# Tuning a minibinder against a KANL3/Tex30 hydrolase-like protein

The target is a KANL3/Tex30 alpha/beta hydrolase-like domain-containing protein from Alphaproteobacteria.

Target sequence: MTTGNIKFLFDGPEDAELTVVLAHGAGVPMDAPFMNTFAEGIANAGHRVARFEFPYMQRQRSEGKRFPPSPAPVLVERYLAVVGALGGGRGLVIGGKSLGGRIATLIANQVQAKGVVCLGYPFHPPEKPENVRIEYLKNIEAPTLILQGAEDPFGAPEEVAEYGLPDNVKITWLDGGDHHLATPEDSDISDEQNWAEGATAIAEFATGLSQSSQPDLNAEPVDSSPPD

Starting binder: EYEDEEDAEFLLDALEEYKNYLIEQLYDLLEILKALQAIAENGGGSEAIQKAIPEIKKEIEEIMELLKEVEAEEEEVAAAIDEWRRRR

Predicted structure:
């Protein structure tokens, strides 16, 4: 059984009120530049960040060769173990990039997560827009923030507007962003700037949850007003 | 590996995300290889450049083989989804 070998990357204060847990996407490790930028931005705002790897990615790191993602039950088992190791979901904002974020939505109610964040949610396969994967979002109990690129082929604004997502699921659209929240080469805004803005949005979301005595299932985070 | 249609559809979505990642990696490596080969052909290039070229070619080959494996798995998973849908 390989479930007992979880390695974490931690950022931010150990005594923070909330920990934001970030799972990686299908092909990149927990310390890819995208993941580092988000973890550092959230940690600099005063939250603890925990990153981990699913077993197939842990194997890729140790063996030095690429492995495809495992089936959902294996990914779920790892994320549940991570939540348990971190003291249970009530002190956690769980989430991740694409695949990792979707797994977080699958377990969020079971672990009673404080909040959920998704970095590029894969609403549907690009070639099969009728295959919409929102069942876990429709019934998600925790406040949920999705950062989505306006040009994301896995789910664009006009498509997502038709889904009827519940009020506790908020989407922040990043102009010009793709599935990696990356900008076109000729953009005035670099990938790192776009990712830093995303990290600020997550940090403000988490701060709003810390300041509430109960999750506000029908409202945006209280502390999300940027300076003009 | 997967026990029902929902697990199979999740796996197919994950494999498509992974395939997109592999294609991006392949494209990046091909551009790097092209640049290094141009330097080496013009009589430049350190010993490090000369050693890097075959390592990059090997990685390209490994990614191409993995893409074939992923596409084959996608076909198997899609067939399983079709079979479950026919049983209804």
């Amino acid at each position: 059984m390989t479930t007992g070998n979880i390695k974490f990357l931690f950022d931010g204060p150990e005594d923070a009120e909330l920990t934001v847990v970030l799972a990686h996407g299908a092909g990149v490790p927990m310390d890819a530049p995208f993941m580092n930028t988000f973890a550092e931005g959230i940690a600099n705002a005063g939250h603890r960040v925990a990153r981990f790897e699913f077993p197939y990615m842990q194997r890729q790191r140790s063996e030095g060769k690429r492995f495809p993602p495992s089936p959902a039950p294996v990914l779920v088992e790892r994320y549940l173990a991570v939540v348990g190791a971190l003291g249970g979901g009530r002190g956690l904002v769980i989430g991740g990039k694409s695949l990792g974020g979707r797994i977080a939505t699958l377990i969020a109610n079971q672990v009673q997560a404080k909040g959920v964040v998704c970095l590029g949610y894969p609403f549907h396969p690009p070639e099969k827009p009728e295959n919409v994967r929102i069942e876990y979002l429709k019934n998600i109990e925790a406040p949920t923030l999705i950062l989505q690129g306006a040009e994301d082929p896995f789910g664009a604004p006009e498509e997502v507007a038709e889904y009827g997502l519940p009020d506790n699921v908020k989407i922040t659209w990043l102009d010009g962003g793709d599935h990696h929240l990356a900008t076109p080469e000729d953009s005035d805004i670099s990938d790192e700037q776009n990712w830093a803005e995303g990290a600020t949005a997550i940090a403000e979301f988490a701060t709003g949850l810390s300041q509430s005595s109960q999750p506000d299932l029908n409202a945006e985070p209280v502390d999300s007003s940027p300076p003009d | 590996e997967y026990e029902d249609e929902e697990d199979a559809e999740f796996l197919l979505d994950a494999l498509e995300e992974y395939k997109n990642y592999l294609i991006e990696q392949l494209y990046d490596l091909l551009e790097i290889l092209k640049a290094l080969q141009a330097i080496a052909e013009n009589g430049g290039g350190s010993e490090a450049i000369q050693k890097a070229i075959p390592e990059i070619k090997k990685e390209i080959e490994e990614i191409m083989e993995l893409l074939k494996e992923v596409e084959a798995e996608e076909e198997e998973v899609a067939a399983a989804i079709d079979e479950w849908r026919r049983r209804r």

Every structure and binding change described here comes from computer prediction, not from laboratory measurement.

## Y21F

Assume Y21F is introduced. Is binding predicted to drop? No, it is predicted to stay level.

In the binder's first helix, Y21 rests against the target's loop residues G27 and V28 and hydrogen-bonds to the G27 backbone. Phenylalanine loses that bond but keeps the ring contacts, suggesting that the hydroxyl adds little. The starting design remains the current lead.

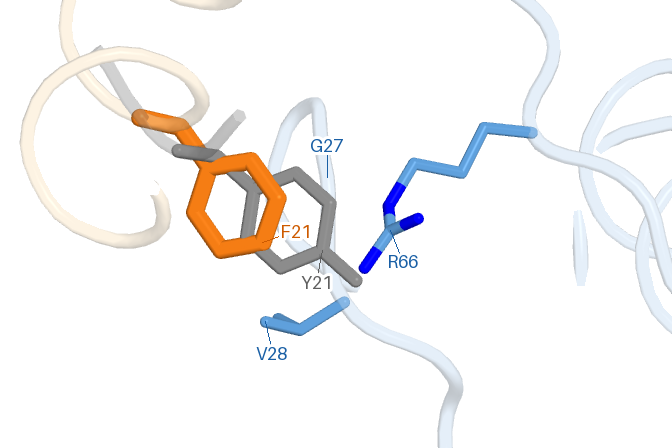
Y21F beside target G27, V28 and R66, with the old side chain gray, the new one orange and target residues blue. These views use one predicted model apiece and draw its polar contacts as dashes; the text goes by what most predictions agree on, which may be fewer bonds.

## L11V

What does L11V do to predicted affinity? It lowers it.

The binder's L11, also in the first helix, only grazes the target loop at P69, S70 and P71. Valine makes no lasting contact, probably because it is too short to reach. The variant is dropped.

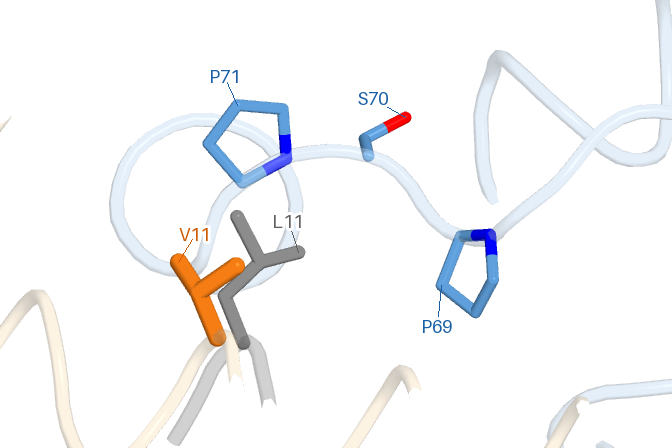
L11V near target P69, S70 and P71.

## D13E+E24L

Does D13E+E24L weaken or strengthen modelled binding? It weakens it.

Binder position 13 keeps its salt bridges to the target's R102 and R133. Farther along the helix, leucine gives up E24's hydrogen bond to target H180 and hardly meets that residue, while the binder's Q25 gains a hydrogen bond to target R66. The lost bond or the longer acid could be responsible, and neither replacement is kept.

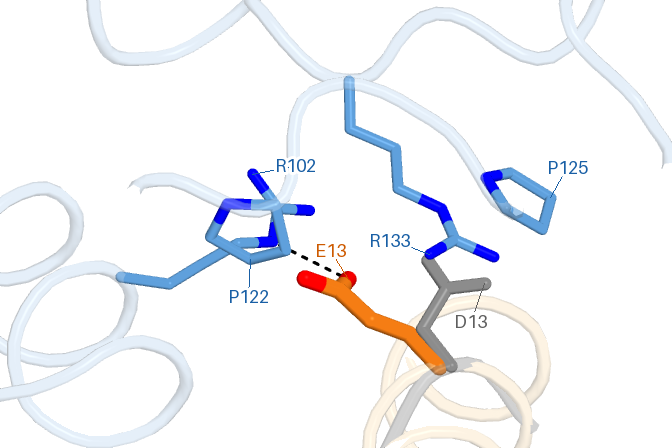
D13E with target R102, P122, P125 and R133.

## E17M+I63Q

Is the computed effect of E17M+I63Q on affinity positive, negative or null? Strongly negative.

The binder's E17 hydrogen-bonds to target S98 and the backbones of A26 and L99, while I63, in the second helix, leans on target R66. Methionine cannot reproduce those bonds, and glutamine makes a nonpolar contact polar. The variant cannot be placed reliably on the target, so the cause stays uncertain and the pair is discarded.

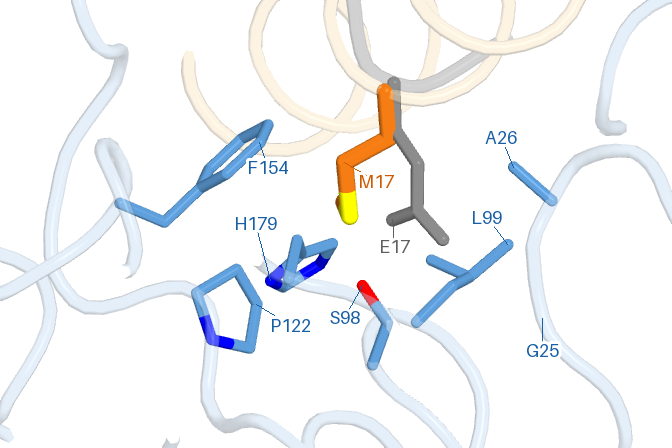
E17M among target residues including A26, S98, L99 and P122.

## Y18F

So if I introduce Y18F, does predicted binding go down? No, it goes up.

The binder's Y18 sits among the target's A26, G27, F67, P68 and P69, hydrogen-bonding to the F67 backbone. Phenylalanine keeps the same neighbours without that bond. In this largely nonpolar setting, the hydroxyl may cost more to strip of water than its bond repays. This variant becomes the current lead.

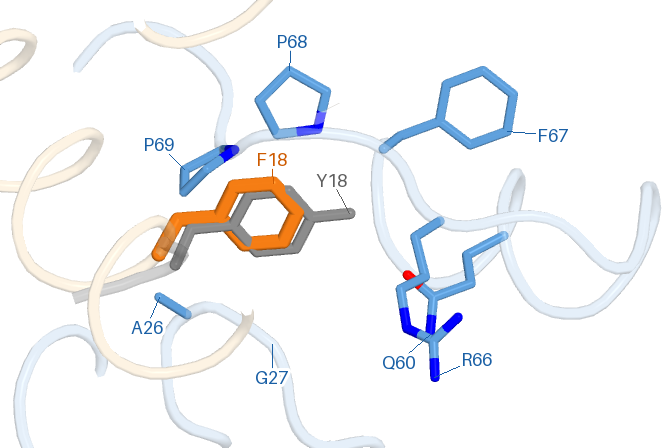
Y18F among target residues including A26, G27, F67, P68 and P69.

## E1F+E17N

Is E1F+E17N predicted to gain affinity? No, it reduces it sharply.

E1, at the binder's tip, only brushes target P71. Asparagine at binder position 17 is polar but shorter than glutamate, and may miss the partners around target S98. No trustworthy arrangement emerges to test that idea, and neither replacement is kept.

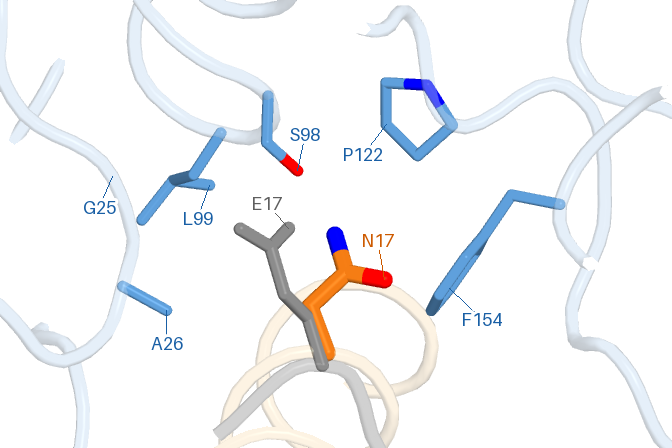
E17N near target residues including A26, S98 and L99.

## F10R+E17R

Assume F10R+E17R is introduced. Is binding predicted to drop? Yes, steeply.

The binder's F10 nestles among target A72, L99, R102, I103 and L106. Arginine there would bring charge into a mostly hydrophobic site near R102, while E17R reverses the charge beside target S98. Either could be damaging, but the modelled complex is too uncertain to say which. The current lead stands.

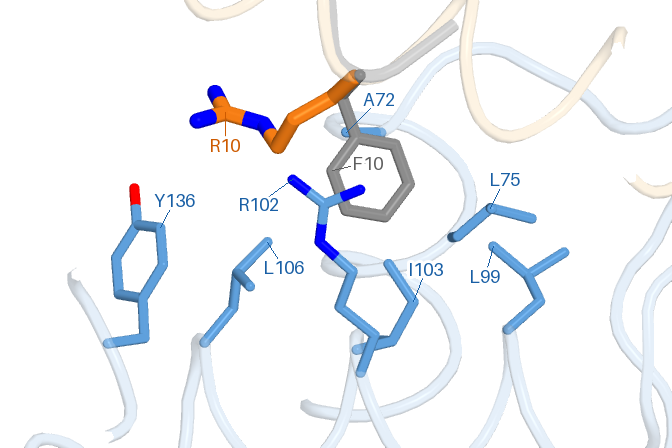
F10R, with the variant laid onto the earlier design's pose, among target residues including A72, L99, R102, I103 and L106.

## E9Y+L11R

What does E9Y+L11R do to predicted affinity? Nothing meaningful.

Tyrosine at binder position 9 lies against target R133, which E9 only skims in the current lead. R11 trades leucine's contact with target P71 for hydrogen bonds to the P69 and S70 backbones. The binder's Y21 and Q25 also engage target R66, while F18 loses touch with G27. Gains and losses may cancel, and the pair is not adopted.

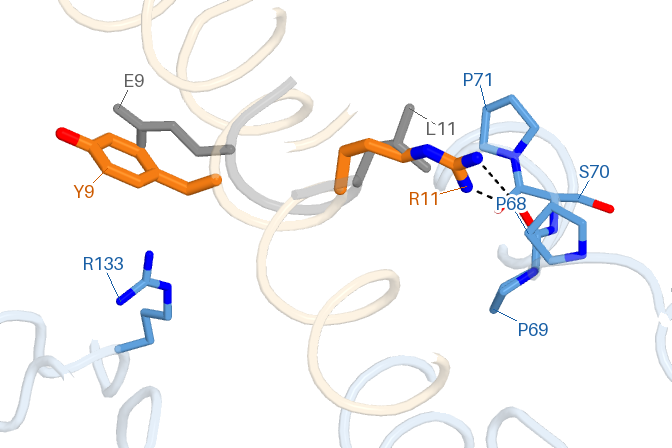
E9Y+L11R with target P68, P69, S70, P71 and R133.

## E9W+E17W

Does E9W+E17W weaken or strengthen modelled binding? It weakens it greatly.

The binder's W9 scarcely reaches target R133. W17 exchanges glutamate's hydrogen bonds for contacts with target L99, R102, P122 and F154, and the binder's F10 slips away from L106. The bulky ring at 17 may disturb how the helix sits, though its effect is not isolated. The variant is dropped.

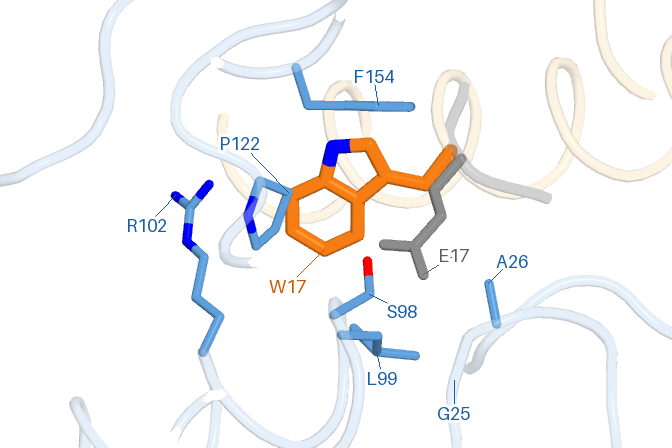
E17W among target residues including L99, R102, P122 and F154.

## D13I

Is the computed effect of D13I on affinity positive, negative or null? Negative.

Isoleucine touches the target's R102, P125 and R133, but cannot form the salt bridges that the binder's D13 makes with those arginines. Nonpolar contact seems a poor substitute for charge pairing here, so D13 stays.

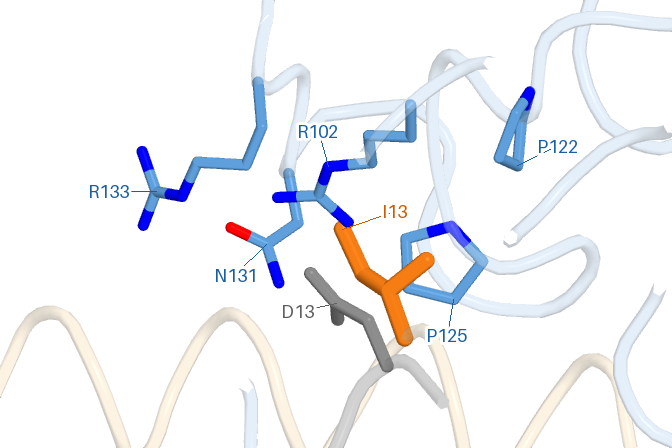
D13I near target residues including R102, P125 and R133.

## Y21M

So if I introduce Y21M, does predicted binding go down? No, it holds steady.

Methionine keeps contact with target G27 but loses V28 and the backbone hydrogen bond, while the binder's Q25 bonds to target R66. Together with Y21F, this suggests that position 21 needs neither its hydroxyl nor a ring. The current lead is unchanged.

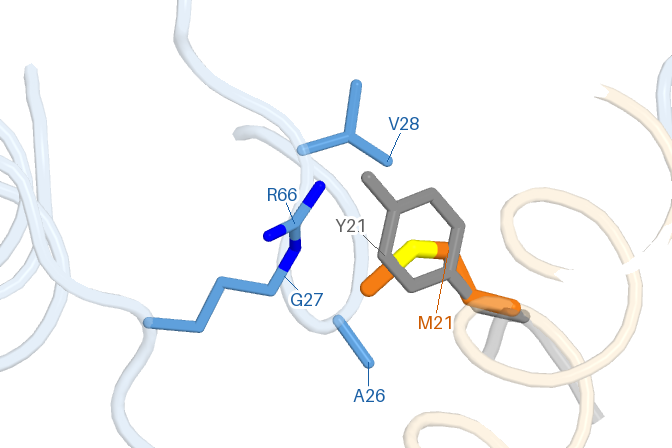
Y21M beside target A26, G27, V28 and R66.

## L11Y+E17I

Is L11Y+E17I predicted to gain affinity? Yes, affinity improves.

The binder's Y11 covers target S70 as well as P71. I17 gives up glutamate's hydrogen bonds and settles against target L99 and P122. Elsewhere, the binder's F10 reaches target Y136, and E16 meets P125 and forms a salt bridge with R133.

So the hydrogen bonds at 17 are not indispensable. Compact, branched isoleucine may fit where methionine, asparagine, arginine and tryptophan do not, but each comes with a different second replacement, and Y11 could account for this gain. Both replacements join F18 in the current lead.

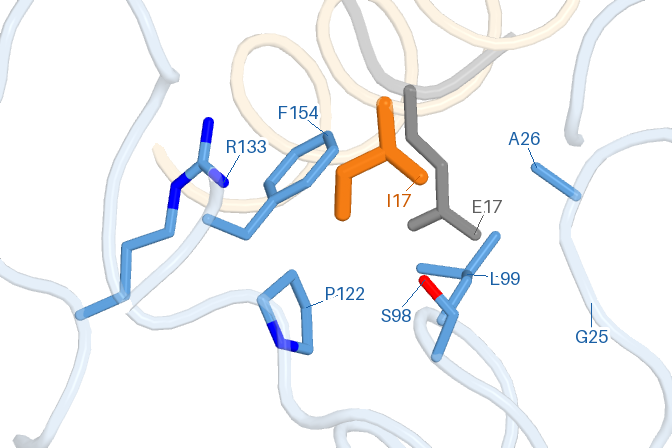
E17I among target residues including A26, S98, L99 and P122.

## Y2F+D13T

Assume Y2F+D13T is introduced. Is binding predicted to drop? Yes, it is.

Position 2, in the binder's opening loop, has no stable target contact with either ring. Threonine at 13 touches target R102 and hydrogen-bonds to R133, but the salt bridges are gone. New contacts elsewhere, including binder K19 pairing with target E127, evidently do not compensate. As with D13I, the missing charge is the likely cause, and the pair is dropped.

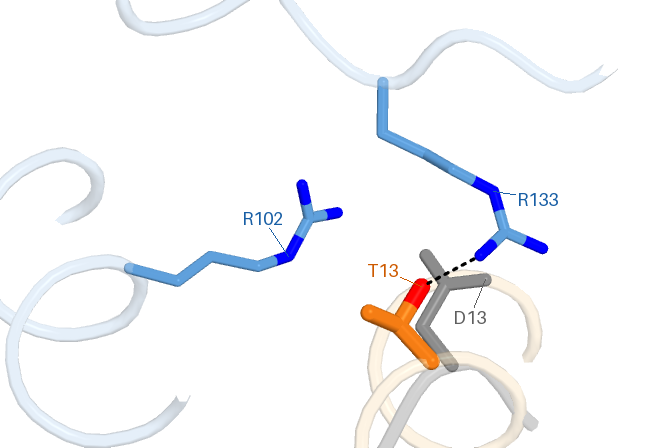
D13T with target R102 and R133.

## D7Y+Y21F

What does D7Y+Y21F do to predicted affinity? It leaves it about the same.

Early in the binder's first helix, tyrosine extends D7's contact with target P73 to A72 and V76. F21 again keeps target G27 and V28 without the hydrogen bond. The contacts do not explain why the added surface brings no benefit, and the current lead stays.

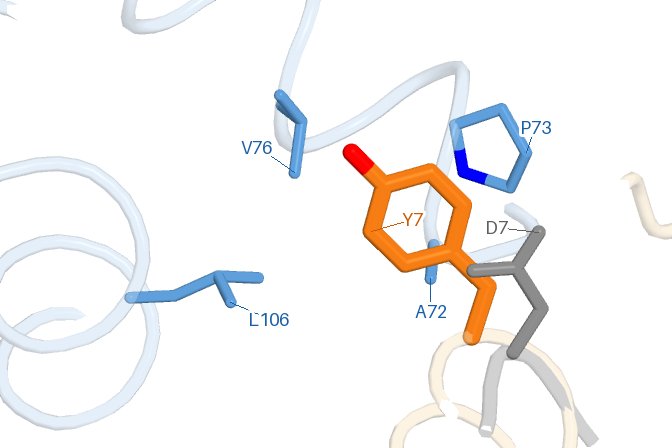
D7Y near target A72, P73, V76 and L106.

## Y2F

Does Y2F alone weaken or strengthen modelled binding? Neither; it is steady.

The binder's F2 now touches target P71, where Y2 has no lasting contact, but this appears to matter little. The result points to D13T as the source of the loss in Y2F+D13T. Y2F is not carried forward.

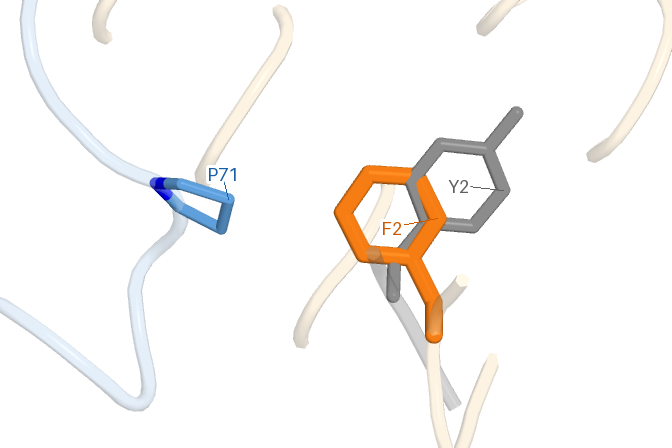
Y2F beside target P71.

## What this target wants from a binder

The best design carries L11Y+E17I+Y18F. Its interface is modelled with confidence, and it is predicted to bind far better than the starting design.

Final binder: EYEDEEDAEFYLDALEIFKNYLIEQLYDLLEILKALQAIAENGGGSEAIQKAIPEIKKEIEEIMELLKEVEAEEEEVAAAIDEWRRRR

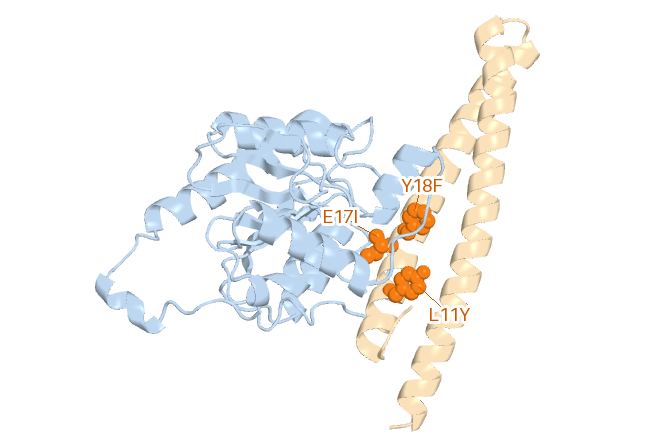
The final complex, with the target pale blue, the binder pale orange and the side chains that differ from the start as orange spheres.

The predictions favor a first helix with a largely hydrophobic face. Binder F10 fills the site around target L99, I103 and L106, and F18 lies between A26–G27 and F67–P69, where phenylalanine outperforms tyrosine. They also favor Y11 against target S70 and P71 together with I17 against L99 and P122, a gain shown only for the pair.

Beside that face, they favor aspartate at binder position 13, bridging target R102 and R133. In the final model, binder E16 also pairs with R133, E24 bonds to H180, and the second helix's E59, I63 and L66 meet R66, though none of these is tested alone. Positions 2, 7 and 21 appear tolerant of the replacements tried.

The predictions argue against shortening position 11 to valine or removing the charge at 13. Variants containing R10, or M, N, R or W at 17, fare far worse, although always as double replacements. Throughout, a side chain's fit and charge appear to matter more than simply adding contacts.